Sequence changes in a minibinder directed at biotin carboxyl carrier protein

The binder covered a surface formed by a helix and adjoining strand near the target's N-terminus, together with a strand and loops from its C-terminal region. The target was the biotin carboxyl carrier protein of acetyl-CoA carboxylase from a PVC group bacterium. All structures and outcomes described here were computed, and none was measured.

Target sequence: MAESPTGSSGEQPDPDNVRRIHRLVRMMQQYDLTAIDLVEGATKIRLRRRTEPALPAPPPPHPALPAPPPPAATLPGPSAAPAPPAPAEANGTFIESPMVGTFYQSGSPDAPAFVAVGMTIRPETTVCIIEAMKVFTEIPAGVSGKVAEILVQDKQPVEFGQPLFRVEQG

Starting binder, 81 residues: GIVETFINTVEIPFPDGTRARLRAVERRADGGYSERAVRRQALRIMRDAMAIFAEKIERSEEPVRVRLRTERIRHRARHHQ

The two are predicted to dock like this:
Amino acid sequence: MAESPTGSSGEQPDPDNVRRIHRLVRMMQQYDLTAIDLVEGATKIRLRRRTEPALPAPPPPHPALPAPPPPAATLPGPSAAPAPPAPAEANGTFIESPMVGTFYQSGSPDAPAFVAVGMTIRPETTVCIIEAMKVFTEIPAGVSGKVAEILVQDKQPVEFGQPLFRVEQG
Amino acid sequence: GIVETFINTVEIPFPDGTRARLRAVERRADGGYSERAVRRQALRIMRDAMAIFAEKIERSEEPVRVRLRTERIRHRARHHQ
Repeated sequence: MAESPTGSSGEQPDPDNVRRIHRLVRMMQQYDLTAIDLVEGATKIRLRRRTEPALPAPPPPHPALPAPPPPAATLPGPSAAPAPPAPAEANGTFIESPMVGTFYQSGSPDAPAFVAVGMTIRPETTVCIIEAMKVFTEIPAGVSGKVAEILVQDKQPVEFGQPLFRVEQG
Repeated sequence: GIVETFINTVEIPFPDGTRARLRAVERRADGGYSERAVRRQALRIMRDAMAIFAEKIERSEEPVRVRLRTERIRHRARHHQ
């Protein structure tokens, strides 16, 4: 009755899929994704960016601006003990956690660890799994080099952006 | 010089058959800095994609396994210079 002012009676049968598609399209712009494939039931959606240079248009895309502002809660971390001993930036690369979760060194309880200190790895090498909320995320190294140090312990909770491994080039 | 292309792919396969795959491509000349930035971007893409599907992940009866892949392709290019 008196909901006109705030509740718009916009009862729209929005399937979750439509809202997700809108957010995915925003990600495509924000992160310059080239392709998104979504399959749900009989619905198959493929989004492609034919060309990046296609355009005239858009005045200032902002080169780096689209980076989403990090939500304060996770990033500007309290775990900001950004490694007081961080002198080796030039010769060290860190592999960071993509999310808050639990670090696992192997793909299953009975499997050997993905990597160990001293092991040579390549960008496609899986180095660990982070588990959160029923999601197991396989983390690739993303760099080449030798594992110099494992900064977390098996089954240790980790935060978004927390360094997990230090890798030396070479 | 040599040009490297990095292809980051995030895959979220759900037990019910739903699948989402997001792909980003970045090209760069040699250098260590871009590599780190590419990886951080891939991690952010994965986080935000999971946030978009958070409700579905919570409703899933079985764990959802997310995969992040980074491929590096090297090829010659004419000098930028």

In the starting model, the binder's second strand paired with target residues Thr34 to Val39, and its third strand with Lys134 to Glu138. The binder's helix lay along the target helix spanning Arg20 to Tyr31. Each variant was made from the current lead and compared with it.

The variant p.Leu22Met/p.Thr70Pro was a better predicted binder than the starting design. Met22, on the second strand, kept leucine's contacts with target Met27, Leu33 and Ile36, a greasy patch suited to either side chain. On the third strand, Pro70 rested against target Pro140, which threonine had only grazed, and binder Arg67 gained a salt bridge to target Glu138. The changes were not tested separately, and both were carried forward.

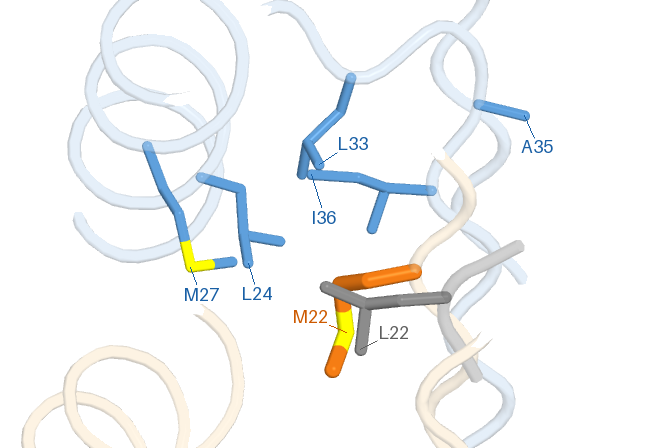
The change p.Leu22Met beside target Leu24, Met27, Leu33, Ala35 and Ile36, with the old side chain gray, the new one orange and target residues blue. Only one of the repeated predictions is pictured each time, with dashes for its possible hydrogen bonds; the discussion ignores those that don't recur across predictions.

With p.Glu26Arg/p.Gln41His, predicted affinity was essentially unchanged. Arg26, on the second strand, formed a salt bridge with target Asp32 where glutamate had made no lasting contact. His41, in the helix, kept glutamine's hydrogen bond to the backbone of target Tyr31 and also leaned against that residue. Some third-strand contacts were lost, and the current lead was retained.

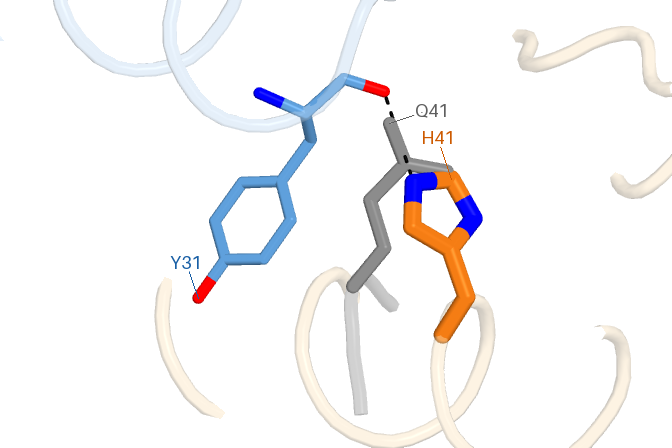
The change p.Gln41His beside target Tyr31.

The pair p.Tyr33Phe/p.Gln41His was predicted to be harmless but offered no advantage, and was not kept. Binder loop position 33 stayed clear of the target with or without its hydroxyl group. His41 again added contact with target Tyr31.

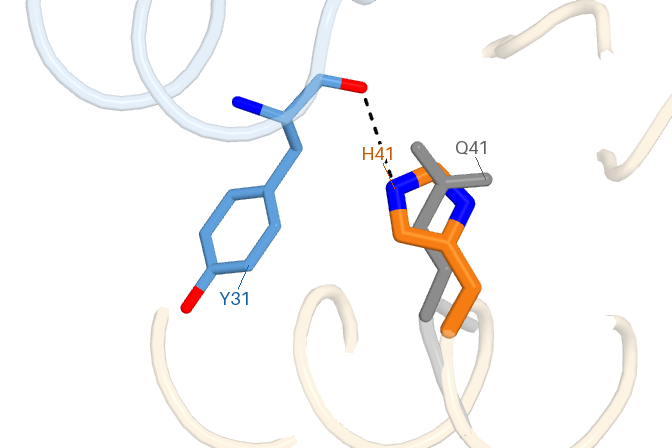
The change p.Gln41His next to target Tyr31.

The variant p.Ala24Phe/p.Asp48Gln/p.Ala49Gly ranked lower. On the second strand, Phe24 touched target Leu33, as alanine had. In the helix, Gln48 lay against target Met27 and Tyr31 but lacked aspartate's hydrogen bond to Tyr31, while Gly49 nearly lost contact with Met27. The missing bond and glycine's weak preference for helices were both plausible causes.

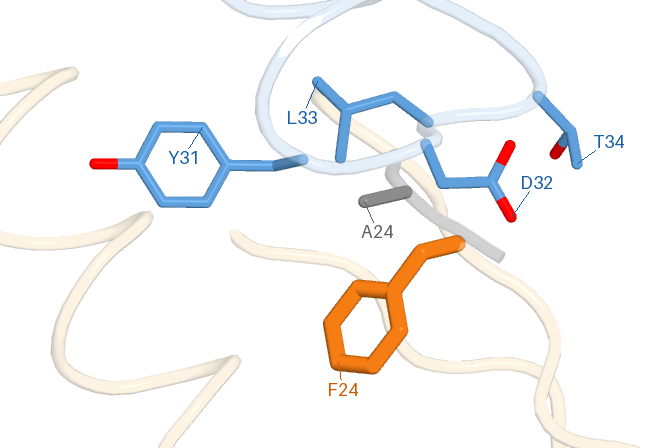
The change p.Ala24Phe with target Tyr31, Asp32, Leu33 and Thr34.

For p.Val38Ala/p.Gln41His/p.Ala49Phe, all in the helix, the ranking stayed about level. Binder position 38 had no stable target contact before or after. The pose shifted, however: Phe49 met target Leu38 instead of Met27, and His41 touched Tyr31 without the hydrogen bond. The second strand slipped by two residues, so that binder Arg21 replaced Arg19 opposite target Val39. The variant was set aside.

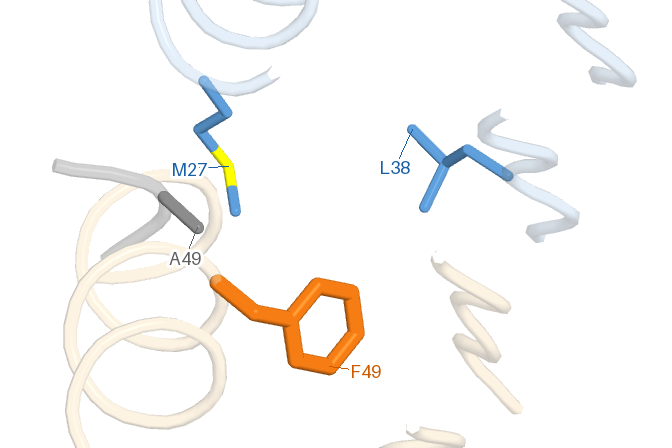
The change p.Ala49Phe with target Met27 and Leu38.

The combination p.Arg23Gln/p.Ile52Trp/p.Lys56Tyr was a poorer predicted binder. Gln23 preserved the second strand's backbone bonds, and Trp52 met the same target residues as isoleucine: Arg23, Leu24 and Met27. Further along the helix, Tyr56 touched and hydrogen-bonded to target Glu40, replacing lysine's salt bridge. Binder Arg44 and Ile45 lost contact with target Tyr31, suggesting that the added bulk disturbed the fit between the helices.

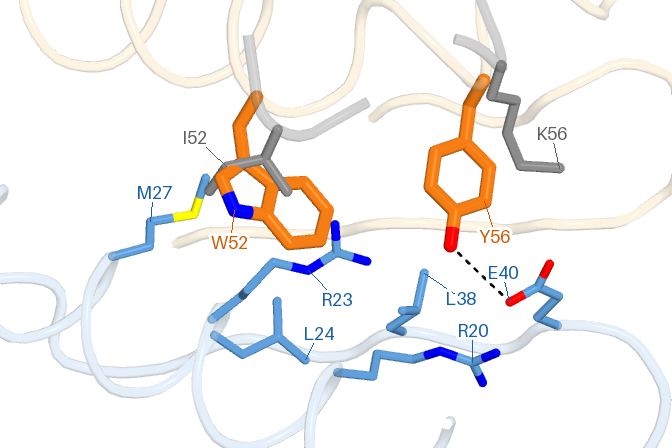
The changes p.Ile52Trp and p.Lys56Tyr with target Arg20, Arg23, Leu24, Met27, Leu38 and Glu40, the old binder laid onto the new pose.

Predicted affinity fell with p.Gln41Arg/p.Ser60Ala/p.Glu61Lys. Arg41 engaged target Tyr31 much as histidine had. In the loop after the helix, Ala60 gained a backbone hydrogen bond to target Lys134, while position 61 remained away from the target. Binder Met50 moved from target Val135 to Met99, and the third strand lost contacts with target Gly107 and Thr137. This rearrangement could not be traced to one change.

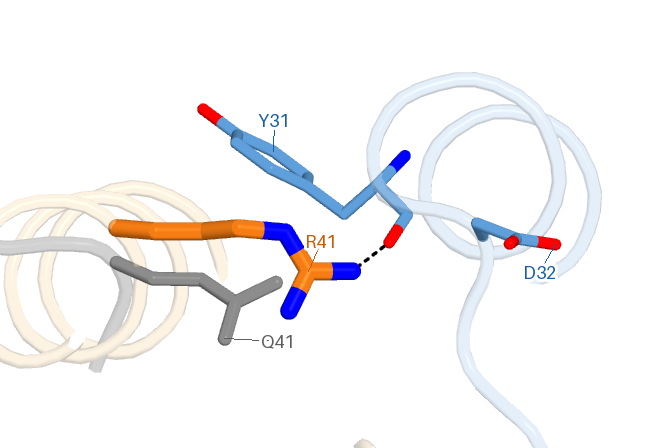
The change p.Gln41Arg with target Tyr31 and Asp32, the old binder laid onto the new pose.

On its own, p.Gln41His left the ranking about where it was. The ring added contact with target Tyr31 while keeping the hydrogen bond, and binder Ile45 reached target Met27. These extra contacts brought no clear predicted benefit, so the current lead stood.

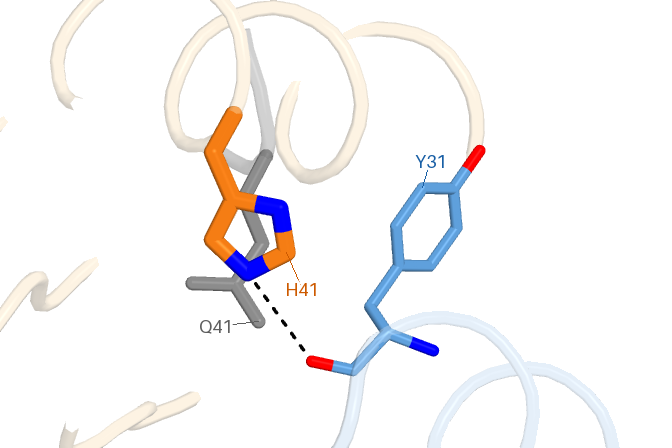
The single change p.Gln41His against target Tyr31.

The variant p.Arg47His/p.Ala49Gly/p.Phe53Lys was far less likely to bind, by the model. No reliable pose emerged, leaving only the old contacts to interpret. Of these helix residues, Arg47 had made no steady contact, Ala49 had touched target Met27, and Phe53 had lain against target Arg20 and Leu38. Lysine would have put a positive charge beside an arginine and a nonpolar leucine, and glycine may also have loosened the helix.

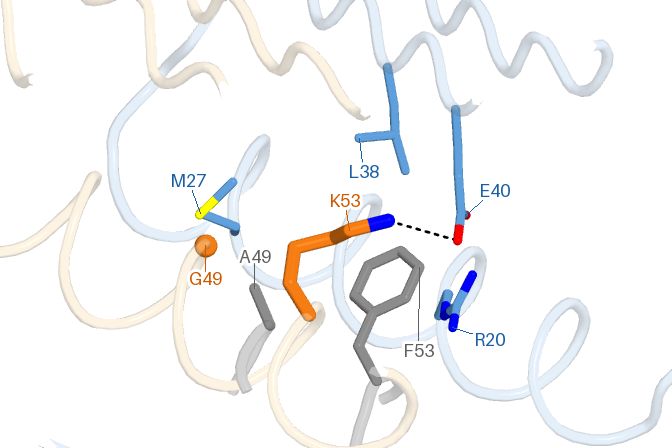
The changes p.Phe53Lys and p.Ala49Gly with target Arg20, Met27, Leu38 and Glu40.

The set p.Arg19Tyr/p.Arg36Gln/p.Val64Ile was predicted to be roughly neutral and was not adopted. Tyr19 kept the second strand's pairing with target Val39, as expected for a bond between backbones. Gln36, in the helix, gave up arginine's salt bridge to target Glu96. On the third strand, Ile64 added backbone pairing with target Lys134 and contact with Val135. The gains and the loss may have cancelled.

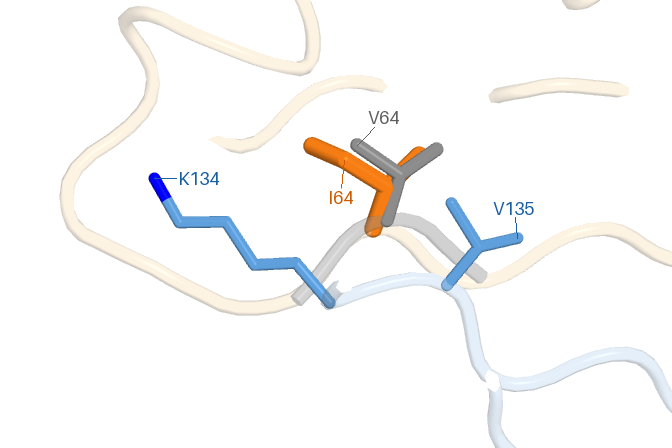
The change p.Val64Ile with target Lys134 and Val135, the old binder laid onto the new pose.

The single change p.Arg23Phe was predicted to be harmful. Phe23 still paired with target Thr34 and Ala35 and now lay against Ala35, while a further backbone bond to Thr34 passed from binder position 23 to Val25. These small differences did not explain the result, although the position might simply suit arginine better than an uncharged residue.

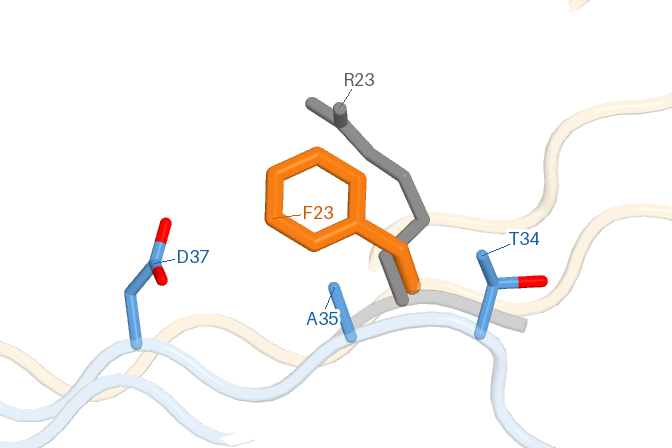
The change p.Arg23Phe with target Thr34, Ala35 and Asp37.

With p.Lys56Glu/p.Leu68Pro, predicted affinity fell sharply, and the binder could not be placed with confidence. Lys56 had formed a salt bridge with target Glu40, which glutamate would be expected to repel. Leu68 had rested on target Thr137 from within the third strand, where proline, lacking an amide hydrogen, could disrupt the sheet. Either change might have been sufficient.

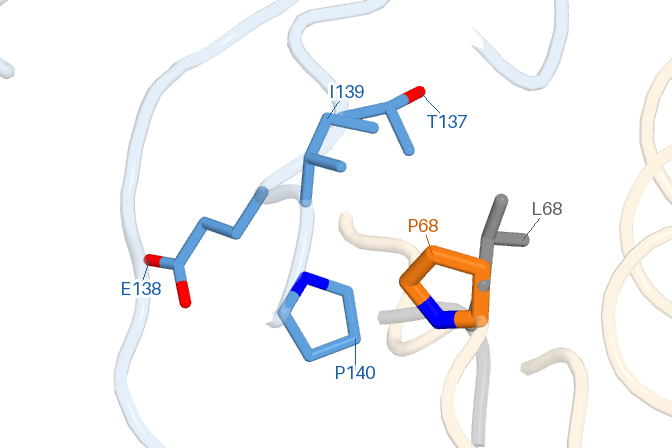
The change p.Leu68Pro with target Thr137, Glu138, Ile139 and Pro140.

The variant p.Arg23Gln/p.Ile52Tyr/p.Val64Leu ranked much lower. Gln23 kept its backbone bonds, Leu64 made the same additional contacts as Ile64, and Tyr52 retained isoleucine's partners. Nearby, binder Arg44 lost target Tyr31 and binder Phe53 lost target Arg20. As with tryptophan, a large ring at position 52 seemed to unsettle the helix, but both aromatic variants also carried p.Arg23Gln, so the cause remained uncertain.

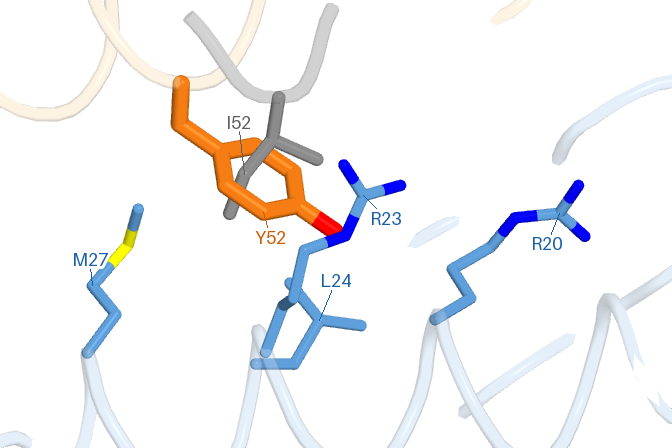
The change p.Ile52Tyr with target Arg20, Arg23, Leu24 and Met27.

The combination p.Gln41His/p.Ala42Met/p.Ser60Ala was more likely to bind, by the model, and became the current lead. His41 made its usual contacts with target Tyr31, but this change had been neutral alone. Neither helix position 42 nor loop position 60 held a steady target contact before or after. The interface therefore did not explain the gain, which may have reflected better packing or helix stability within the binder.

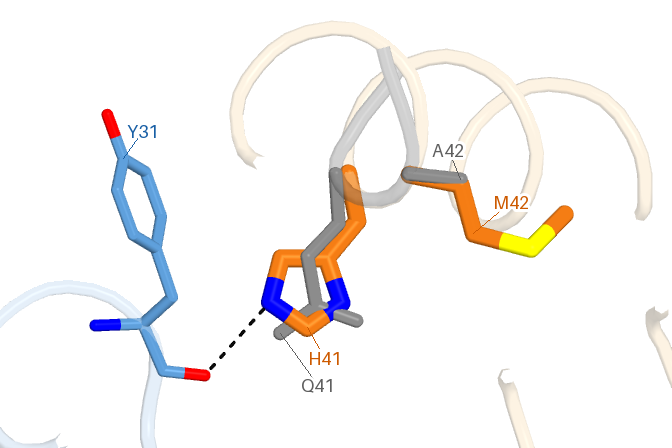
The changes p.Gln41His and p.Ala42Met near target Tyr31.

Predicted affinity rose with p.Ile57Val, which was carried forward. Near the end of the helix, isoleucine had pressed against target Val135, whereas the shorter valine only brushed Lys134 and Val135. Since direct contact decreased, relief of slight crowding was a possible explanation.

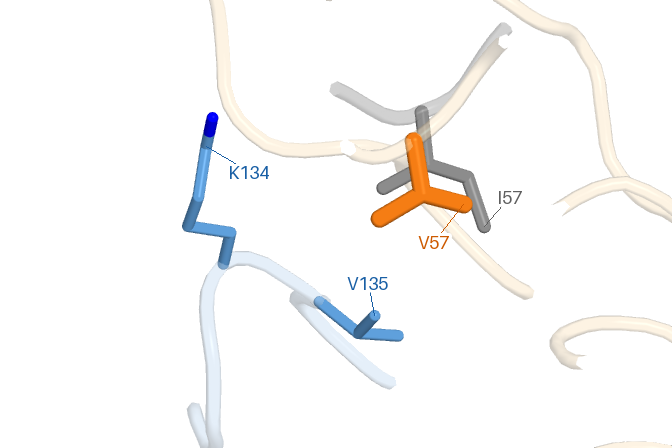
The change p.Ile57Val with target Lys134 and Val135.

The variant p.Glu26Arg/p.Met46Ala/p.Ala49Phe ranked higher, and all its changes were kept. Arg26 only skirted target Tyr31 and Asp32, and Ala46 gave up methionine's contact with target Thr137. Phe49 lay against target Leu24 and Met27, where alanine had by now made only marginal contact, while binder Met22 lost Met27. Positions 46 and 49 are about a helical turn apart, so shrinking one may have made room for a ring at the other. That would fit the shifted pose seen when Phe49 was tried alongside Met46, although no variant isolated the effect.

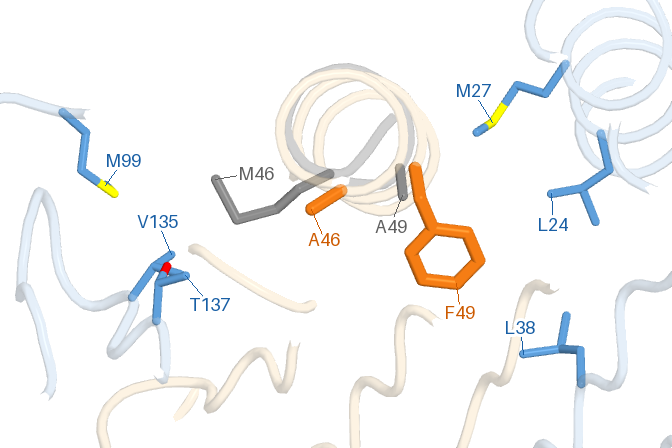
The changes p.Ala49Phe and p.Met46Ala with target Leu24, Met27, Leu38, Met99, Val135 and Thr137.

This design was the best overall, a far better predicted binder than the starting sequence, and its interface was modelled with confidence.

Final binder: GIVETFINTVEIPFPDGTRARMRAVRRRADGGYSERAVRRHMLRIARDFMAIFAEKVERAEEPVRVRLRPERIRHRARHHQ

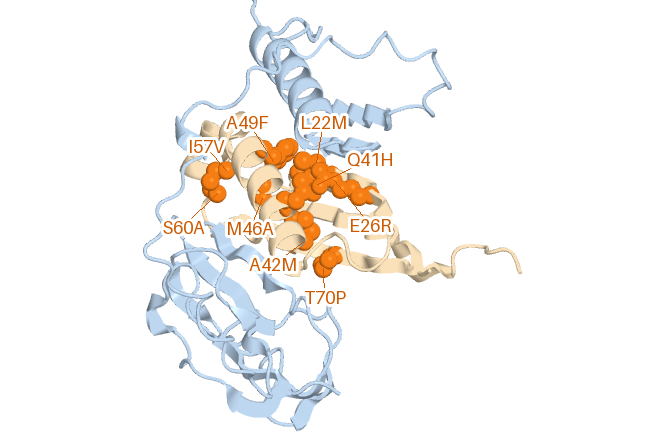
The whole final complex, with the target pale blue, the binder pale orange and side chains that differ from the start shown as orange spheres.

Overall, the predictions favored a binder that paired with both target strands, through binder residues 19 to 23 and 64 to 66, and presented a closely fitted nonpolar face. Binder Met22 covered target Leu33 and Ile36, Phe49 and Ile52 covered Leu24 and Met27, Phe53 met Arg20 and Leu38, and Leu68 and Pro70 met Pro140. The preferred designs had the smaller valine at binder position 57 and alanine at 46 beside Phe49. Polar support came from binder Asp48 and His41 at target Tyr31, and from binder Lys56, Arg65 and Arg67 opposite target Glu40 and Glu138.

The predictions argued against phenylalanine in place of binder Arg23. Less certainly, because these were tested only in combination, they disfavored glycine at binder position 49, large rings at 52, lysine at 53, loss of the positive charge at 56 and proline at 68.